# Substitutions in a minibinder against a bacterial transposase

The target, a bacterial transposase or one domain of it: MARRKFDKQFKNSAVKLILEEGYSVKEVSQELEVHANSLYRWVQEVEEYGESAFPGNGTALADAQHKIKLLEKENRYLQEELELLKKFRVFLKRSK

The starting binder, an 84-residue helical design: SSLLREVFFRLIRLGSPEERIDILYIQDKGIDLFESGKYSEREAAIIALKMLLEHFEEKYGDKPSESYKRVVEEIKKILKELSQ

Structure prediction before any mutation:
């Protein structure tokens, strides 16, 4: 089963819907049939690298360095997401 | 078109790159609350905004940036609007 591939233009357009047009990640995920996790990752990449986001066809070394930075951010974000989920549960109990 | 989209977009415009990710995540949790059927859209927005405010103070409050201050002030403004 082949994975869906997204080019740079598509990814930039999806990010624009979120950051400039005011659509939620959930709305864009449903409309474009892209997993929310991918959209968060794309937003993070555009925020960090701007026009250099989604290089794709650069040198192998440049792609590797870019990927390492992205994976480090994703790891940090997953840890923060875990903390947010814990906080969310506690907050709901207090708010009822 | 929803209350959650409108009020959170006001915050997205004000946040730093890192802050925007947190705002987007909590917006989606607010949408989950509304879609659960247990909360009105207004209630879900209030809960999400209060959680965001608490999260911002815990994460950014020790070294508050100008974007942090703008976001926090806007959250408080929206919460006041929603209480009426």
């Amino acid at each position: 089963m082949a994975r869906r591939k997204f080019d740079k233009q598509f990814k930039n357009s999806a990010v624009k819907l979120i950051l400039e047009e005011g659509y939620s990640v959930k709305e864009v995920s449903q409309e474009l049939e892209v997993h929310a996790n991918s959209l968060y990752r794309w937003v993070q990449e555009v925020e960090e690298y701007g026009e250099s986001a989604f290089p794709g066809n650069g040198t192998a070394l440049a792609d590797a360095q870019h990927k390492i930075k992205l994976l480090e951010k994703e790891n940090r974000y997953l840890q923060e997401e875990l903390e947010l989920l814990k906080k969310f549960r506690v907050f709901l109990k207090r708010s009822k | 078109s929803s209350l959650l989209r409108e009020v959170f977009f006001r915050l997205i415009r004000l946040g730093s790159p890192e802050e925007r990710i947190d705002i987007l995540y909590i917006q989606d949790k607010g949408i989950d609350l509304f879609e659960s059927g247990k909360y009105s859209e207004r209630e879900a927005a209030i809960i999400a905004l209060k959680m965001l405010l608490e999260h911002f103070e815990e994460k950014y409050g020790d070294k508050p940036s100008e974007s942090y201050k703008r976001v926090v002030e806007e959250i408080k403004k929206i919460l006041k609007e929603l209480s009426q």

All structures and outcomes here come from computation, not experiment.

The binder's first two helices lie against target residues I18 to E27, with helix 2 continuing across target Y40, V43, Q44 and E47. Helix 3 and parts of helix 2 also meet the target's C-terminal stretch, Y77 to R94. Each trial modifies the incumbent, the best design so far. Substitutions always refer to the binder.

## Trial 1: L24D

Under L24D, predicted affinity drops. This helix 2 leucine packs against target I18 and V25, and its backbone hydrogen-bonds to target Y40. With aspartate, no reliable complex emerges, probably because a short, charged side chain is costly to bury against hydrocarbon. The starting design stays.

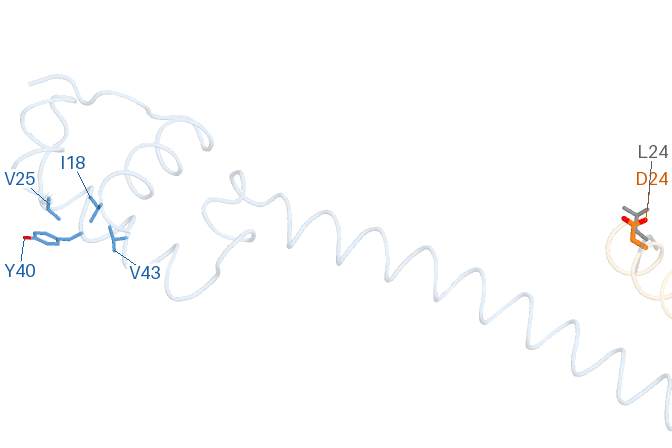
L24D beside target I18, V25, Y40 and V43, with the old side chain gray, the new one orange and the target's residues blue. Dashes in these pictures mark polar contacts in a single prediction; the discussion ignores those that don't recur across predictions.

## Trial 2: D28Y, L33F, K50Y and M51W

Carrying these four aromatics, the binder is expected to attach less firmly. In helix 2, D28 hydrogen-bonds to target Y40 and the backbone of target K26. L33, with K50 and M51 in helix 3, packs along target L84 to L92. The variant cannot be placed with confidence and is dropped. Crowding or lost hydrogen bonds could explain this, but no one substitution can be blamed.

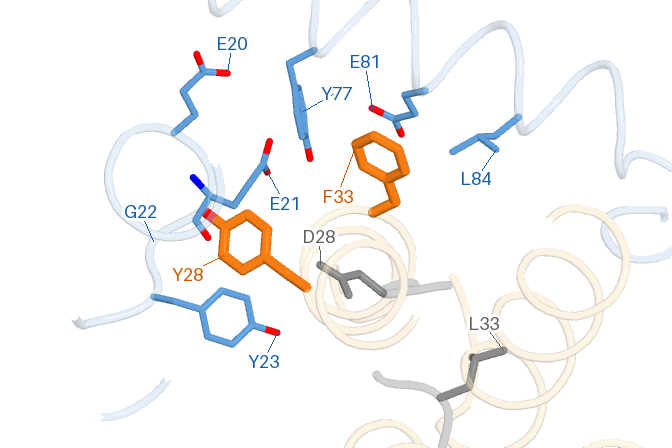
D28Y and L33F, with target E20 to Y23, Y77, E81 and L84.

## Trial 3: R5S and F9S

When R5S and F9S enter the incumbent, modelled binding weakens. In helix 1, R5 lies on target G22 and Y23 and forms a salt bridge with E27, while F9 covers target E20 to G22. Two serines leave the binding mode uncertain, presumably because they are too short to reach this surface. Neither is kept.

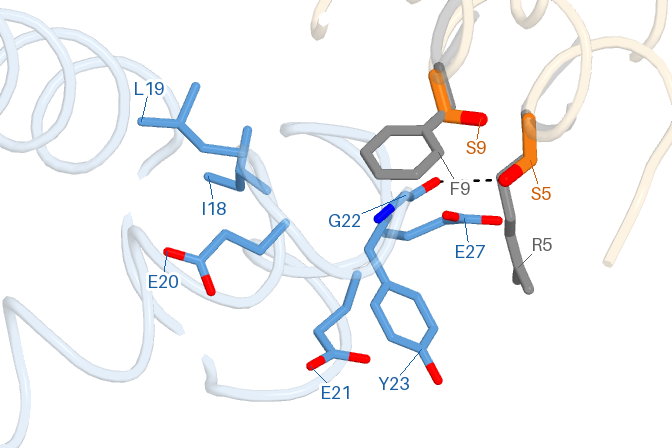
R5S and F9S, with target I18 to Y23 and E27.

## Trial 4: D28E and E58Y

With D28E and E58Y, computed affinity hardly moves. E28 retains the hydrogen bond to target Y40 but gives up the one to the K26 backbone. In helix 3, position 58 trades a salt bridge with target K87 for packing against it. A longer carboxylate seems tolerable at 28, at least in this pairing, but the incumbent stands.

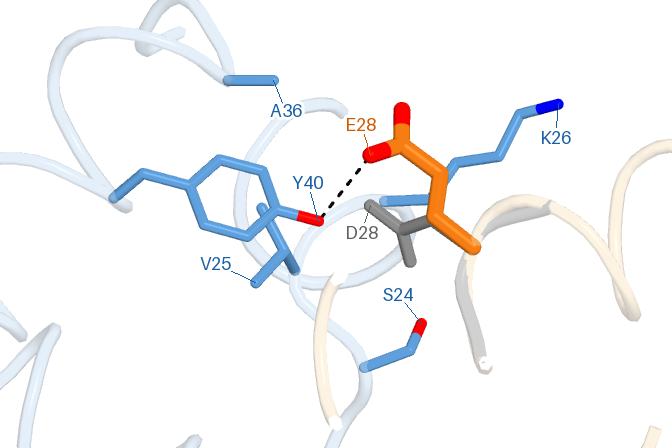
D28E, with target S24, V25, K26, A36 and Y40.

## Trial 5: R5F

Carrying R5F, the binder is predicted to hold less firmly, and no dependable arrangement is found. Phenylalanine could in principle pack on target Y23 as arginine does, but it cannot pair with target E27. That suggests bulk alone is insufficient here. R5 stays.

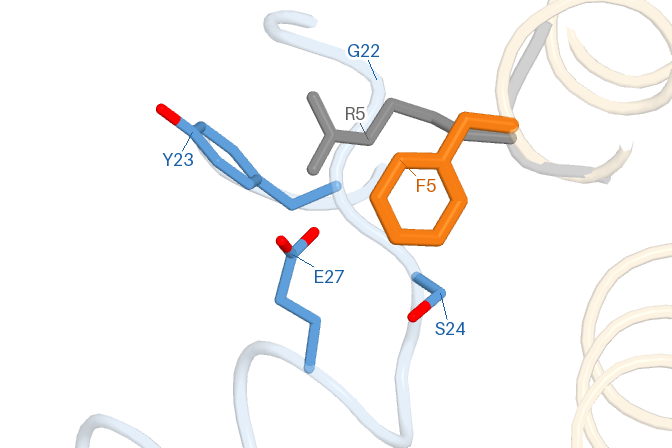
R5F, with target G22, Y23, S24 and E27.

## Trial 6: Y39I and K50L

When Y39I and K50L are introduced, predicted binding is essentially unchanged. Binder Y39, in a loop, only grazes target L92, and isoleucine makes no lasting contact. L50 packs on target F91 as lysine does, so that contact apparently needs no charge. The pair is not adopted.

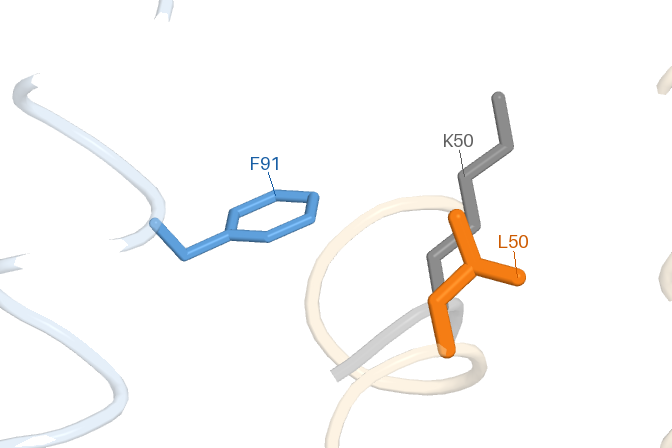
K50L beside target F91.

## Trial 7: F9R and K50V

Under F9R and K50V, modelled affinity falls. Arginine might seem a match for target E20 and E21, which F9 covers, yet no convincing complex forms. Position 9 may prefer a nonpolar side chain, although valine at 50, facing target F91, could also be responsible. Both are discarded.

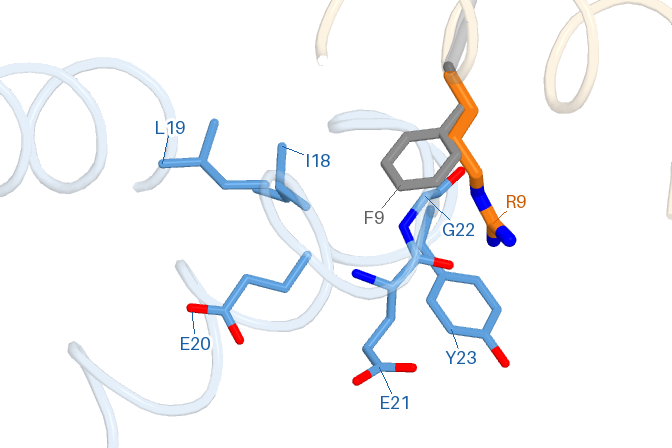
F9R laid onto the earlier design's pose, with target I18 to Y23.

## Trial 8: D28M

Carrying D28M, the binder should attach less firmly, by prediction. Methionine cannot reproduce aspartate's hydrogen bonds to target Y40 and the K26 backbone, a likely reason the model settles on no clear placement. D28 stays.

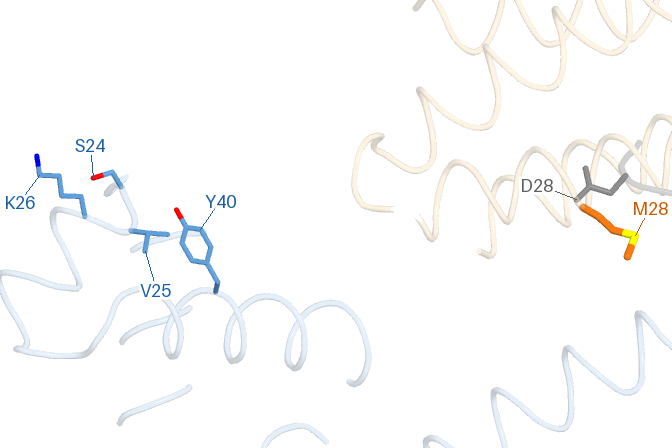
D28M, with target S24, V25, K26 and Y40.

## Trial 9: E35Q

When E35Q is introduced, computed binding stays about level. This helix 2 glutamate forms a salt bridge with target K26, whereas glutamine just brushes K26 and Q30. The bridge evidently adds little, perhaps because binder D32 also pairs with that lysine. The incumbent is unchanged.

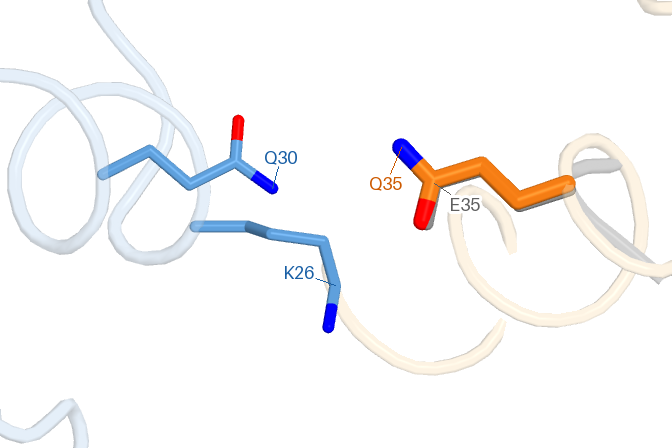
E35Q, with target K26 and Q30.

## Trial 10: Y25K

Under Y25K, predicted affinity rises. The helix 2 tyrosine packs on target Y40, E81 and L84, and lysine keeps only Y40. A positive charge may suit the nearby target E80 and E81, but no salt bridge appears, so the contacts do not explain the gain. This variant becomes the incumbent.

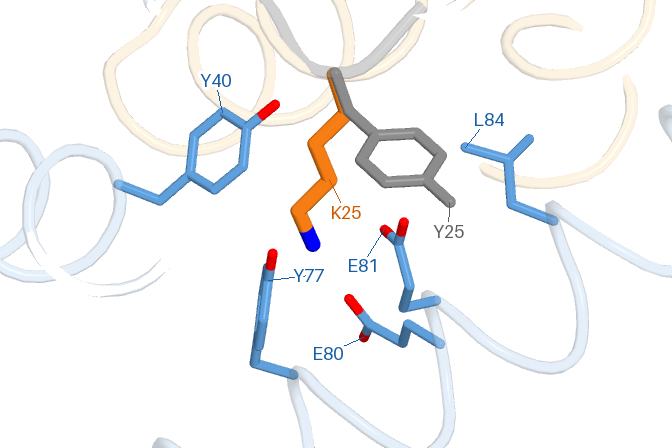
Y25K, with target Y40, Y77, E80, E81 and L84.

## Trial 11: F9L, R20K, D32S and K77E

Carrying these four substitutions, the binder is expected to attach more firmly. L9 preserves the packing on target E20 and G22. In helix 2, K20 keeps the salt bridge to target E47 and adds packing, while S32 replaces a salt bridge to target K26 with a hydrogen bond. Position 77, in helix 4, makes no steady contact either way.

Elsewhere, binder I12 now meets target L19, and binder Q27 and D28 gain hydrogen bonds to the backbone of target G22 and V25, respectively. This suggests closer seating, though the credit cannot be divided. All four carry forward.

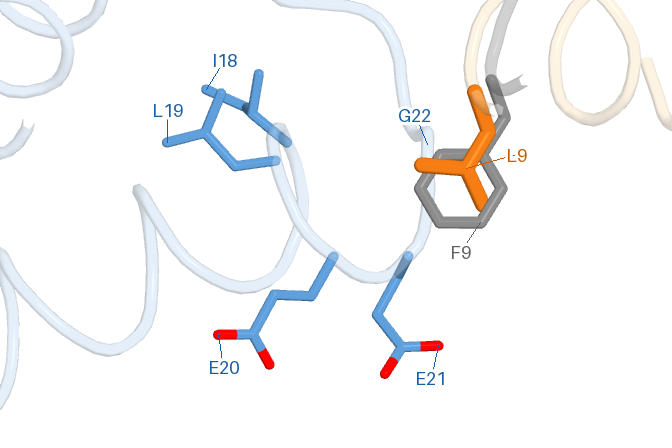
F9L, with target I18 to G22.

## Trial 12: I31V and K69F

When I31V and K69F join the incumbent, modelled binding improves. I31, in helix 2, skims target S24, K26 and E27, and valine skims just the first two. Position 69, in helix 4, has no persistent target contact before or after. The contacts offer no clear explanation, but both substitutions are kept.

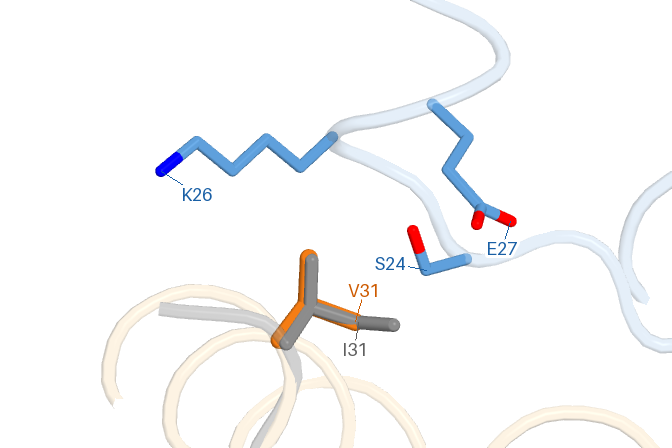
I31V, with target S24, K26 and E27.

## Trial 13: D28Y and K50N

Under D28Y and K50N, computed affinity falls sharply, and no trustworthy complex remains. D28 by now hydrogen-bonds to target Y40 and the backbone of both V25 and K26, a tight arrangement that tyrosine probably cannot fit. K50N also alters the contact with target F91, so the cause is not isolated. Neither is retained.

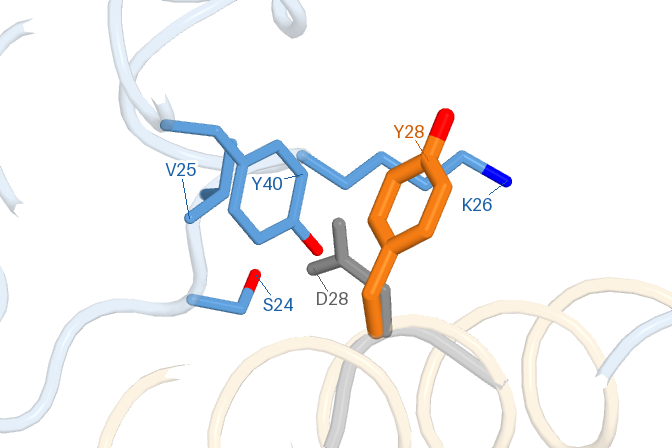
D28Y laid onto the earlier design's pose, with target S24, V25, K26 and Y40.

## Trial 14: D28N

Carrying D28N, the binder is predicted to attach far less firmly, with its position unresolved. Asparagine is nearly aspartate's size, but loses the charge and swaps an accepting oxygen for a donating NH2. Given the tolerance of glutamate and the loss with methionine, I infer that the target's backbone amides and Y40 hydroxyl favor a carboxylate. D28 remains.

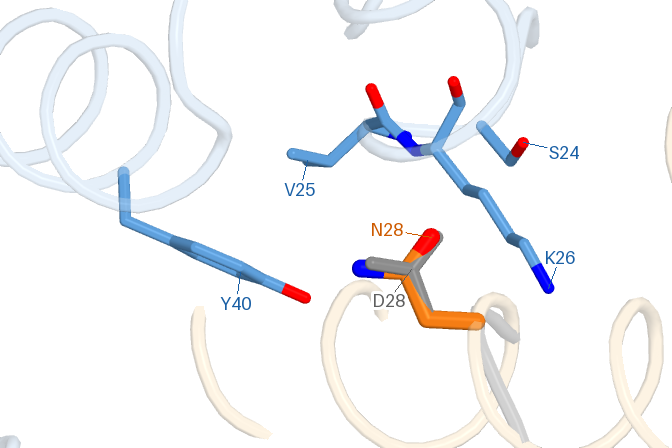
D28N laid onto the earlier design's pose, with target S24, V25, K26 and Y40.

## Trial 15: E35W and K59H

When E35W and K59H are introduced, predicted binding strengthens. W35 exchanges the salt bridge with target K26 for packing on K26 and E27, plausibly along their aliphatic portions. In helix 3, K59 only brushes target E80, and histidine loses even that. Tryptophan is the likelier contributor, but is not tested alone. Both enter the incumbent.

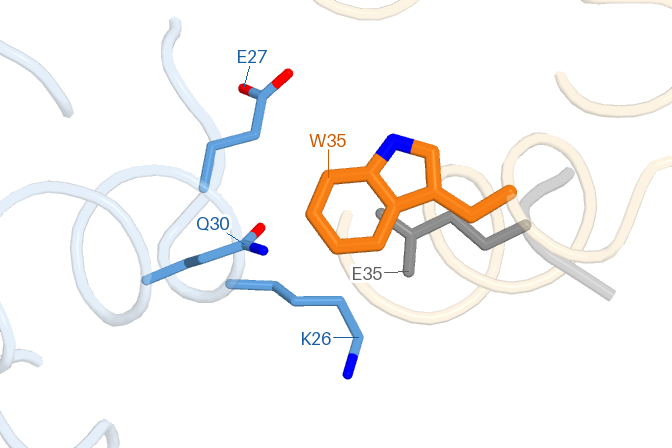
E35W, with target K26, E27 and Q30.

## Trial 16: R5E and L24E

Under R5E and L24E, modelled affinity drops steeply, and no credible complex is found. The first puts a negative charge where arginine pairs with target E27. The second puts one where leucine packs on target I18 and V43. Either could be damaging, and the incumbent stays.

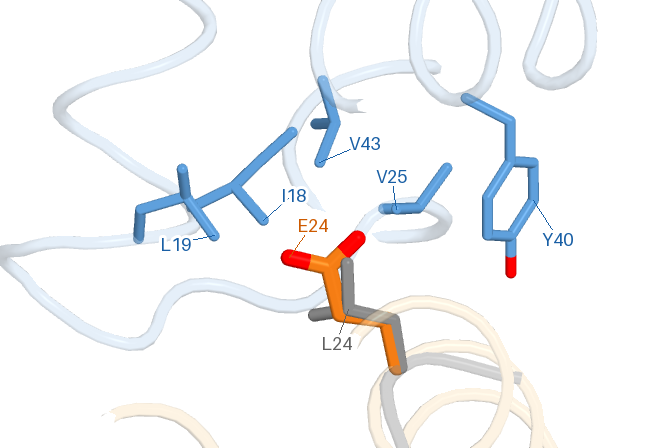
L24E laid onto the earlier design's pose, with target I18, L19, V25, Y40 and V43.

## The final design

The best design overall is the one from trial 15: SSLLREVFLRLIRLGSPEEKIDILKIQDKGVSLFWSGKYSEREAAIIALKMLLEHFEEHYGDKPSESYFRVVEEIKEILKELSQ

It carries F9L, R20K, Y25K, I31V, D32S, E35W, K59H, K69F and K77E, and is predicted to bind far better than the start. Its confidently modelled interface runs through binder helices 1 and 2, without the original contacts to the target's C-terminal stretch.

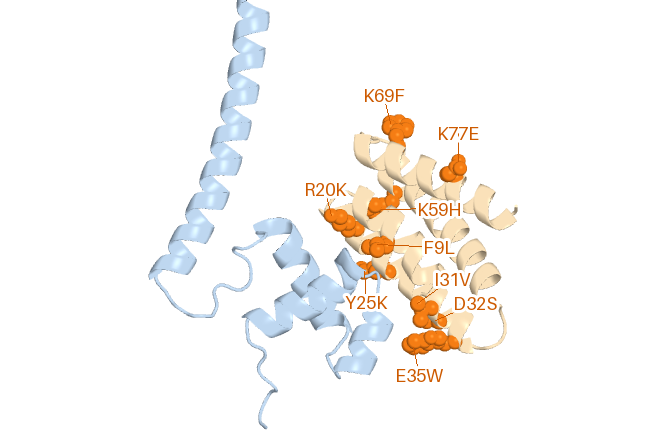
The final complex, with the target pale blue, the binder pale orange and side chains that differ from the start as orange spheres.

## What this target wants

The predictions favor a carboxylate at binder position 28, with aspartate engaging target Y40 and the V25 and K26 backbone. Beside it they favor leucine at 24, against target I18 and V43, and arginine at 5, reaching target E27. Lysine is preferred to tyrosine at 25, on target Y40.

With less direct evidence, they favor nonpolar side chains at binder 9 and 12 over target L19 to G22, and at 21 against target V43 and Q44. The best design also has a positive charge at 20 for target E47, glutamine at 27 for the target G22 backbone, and tryptophan at 35 across target K26 and E27.

They argue against an acid at 24, replacing the arginine at 5, or a neutral residue at 28, even one as similar as asparagine. Salt bridges to target K26 appear dispensable.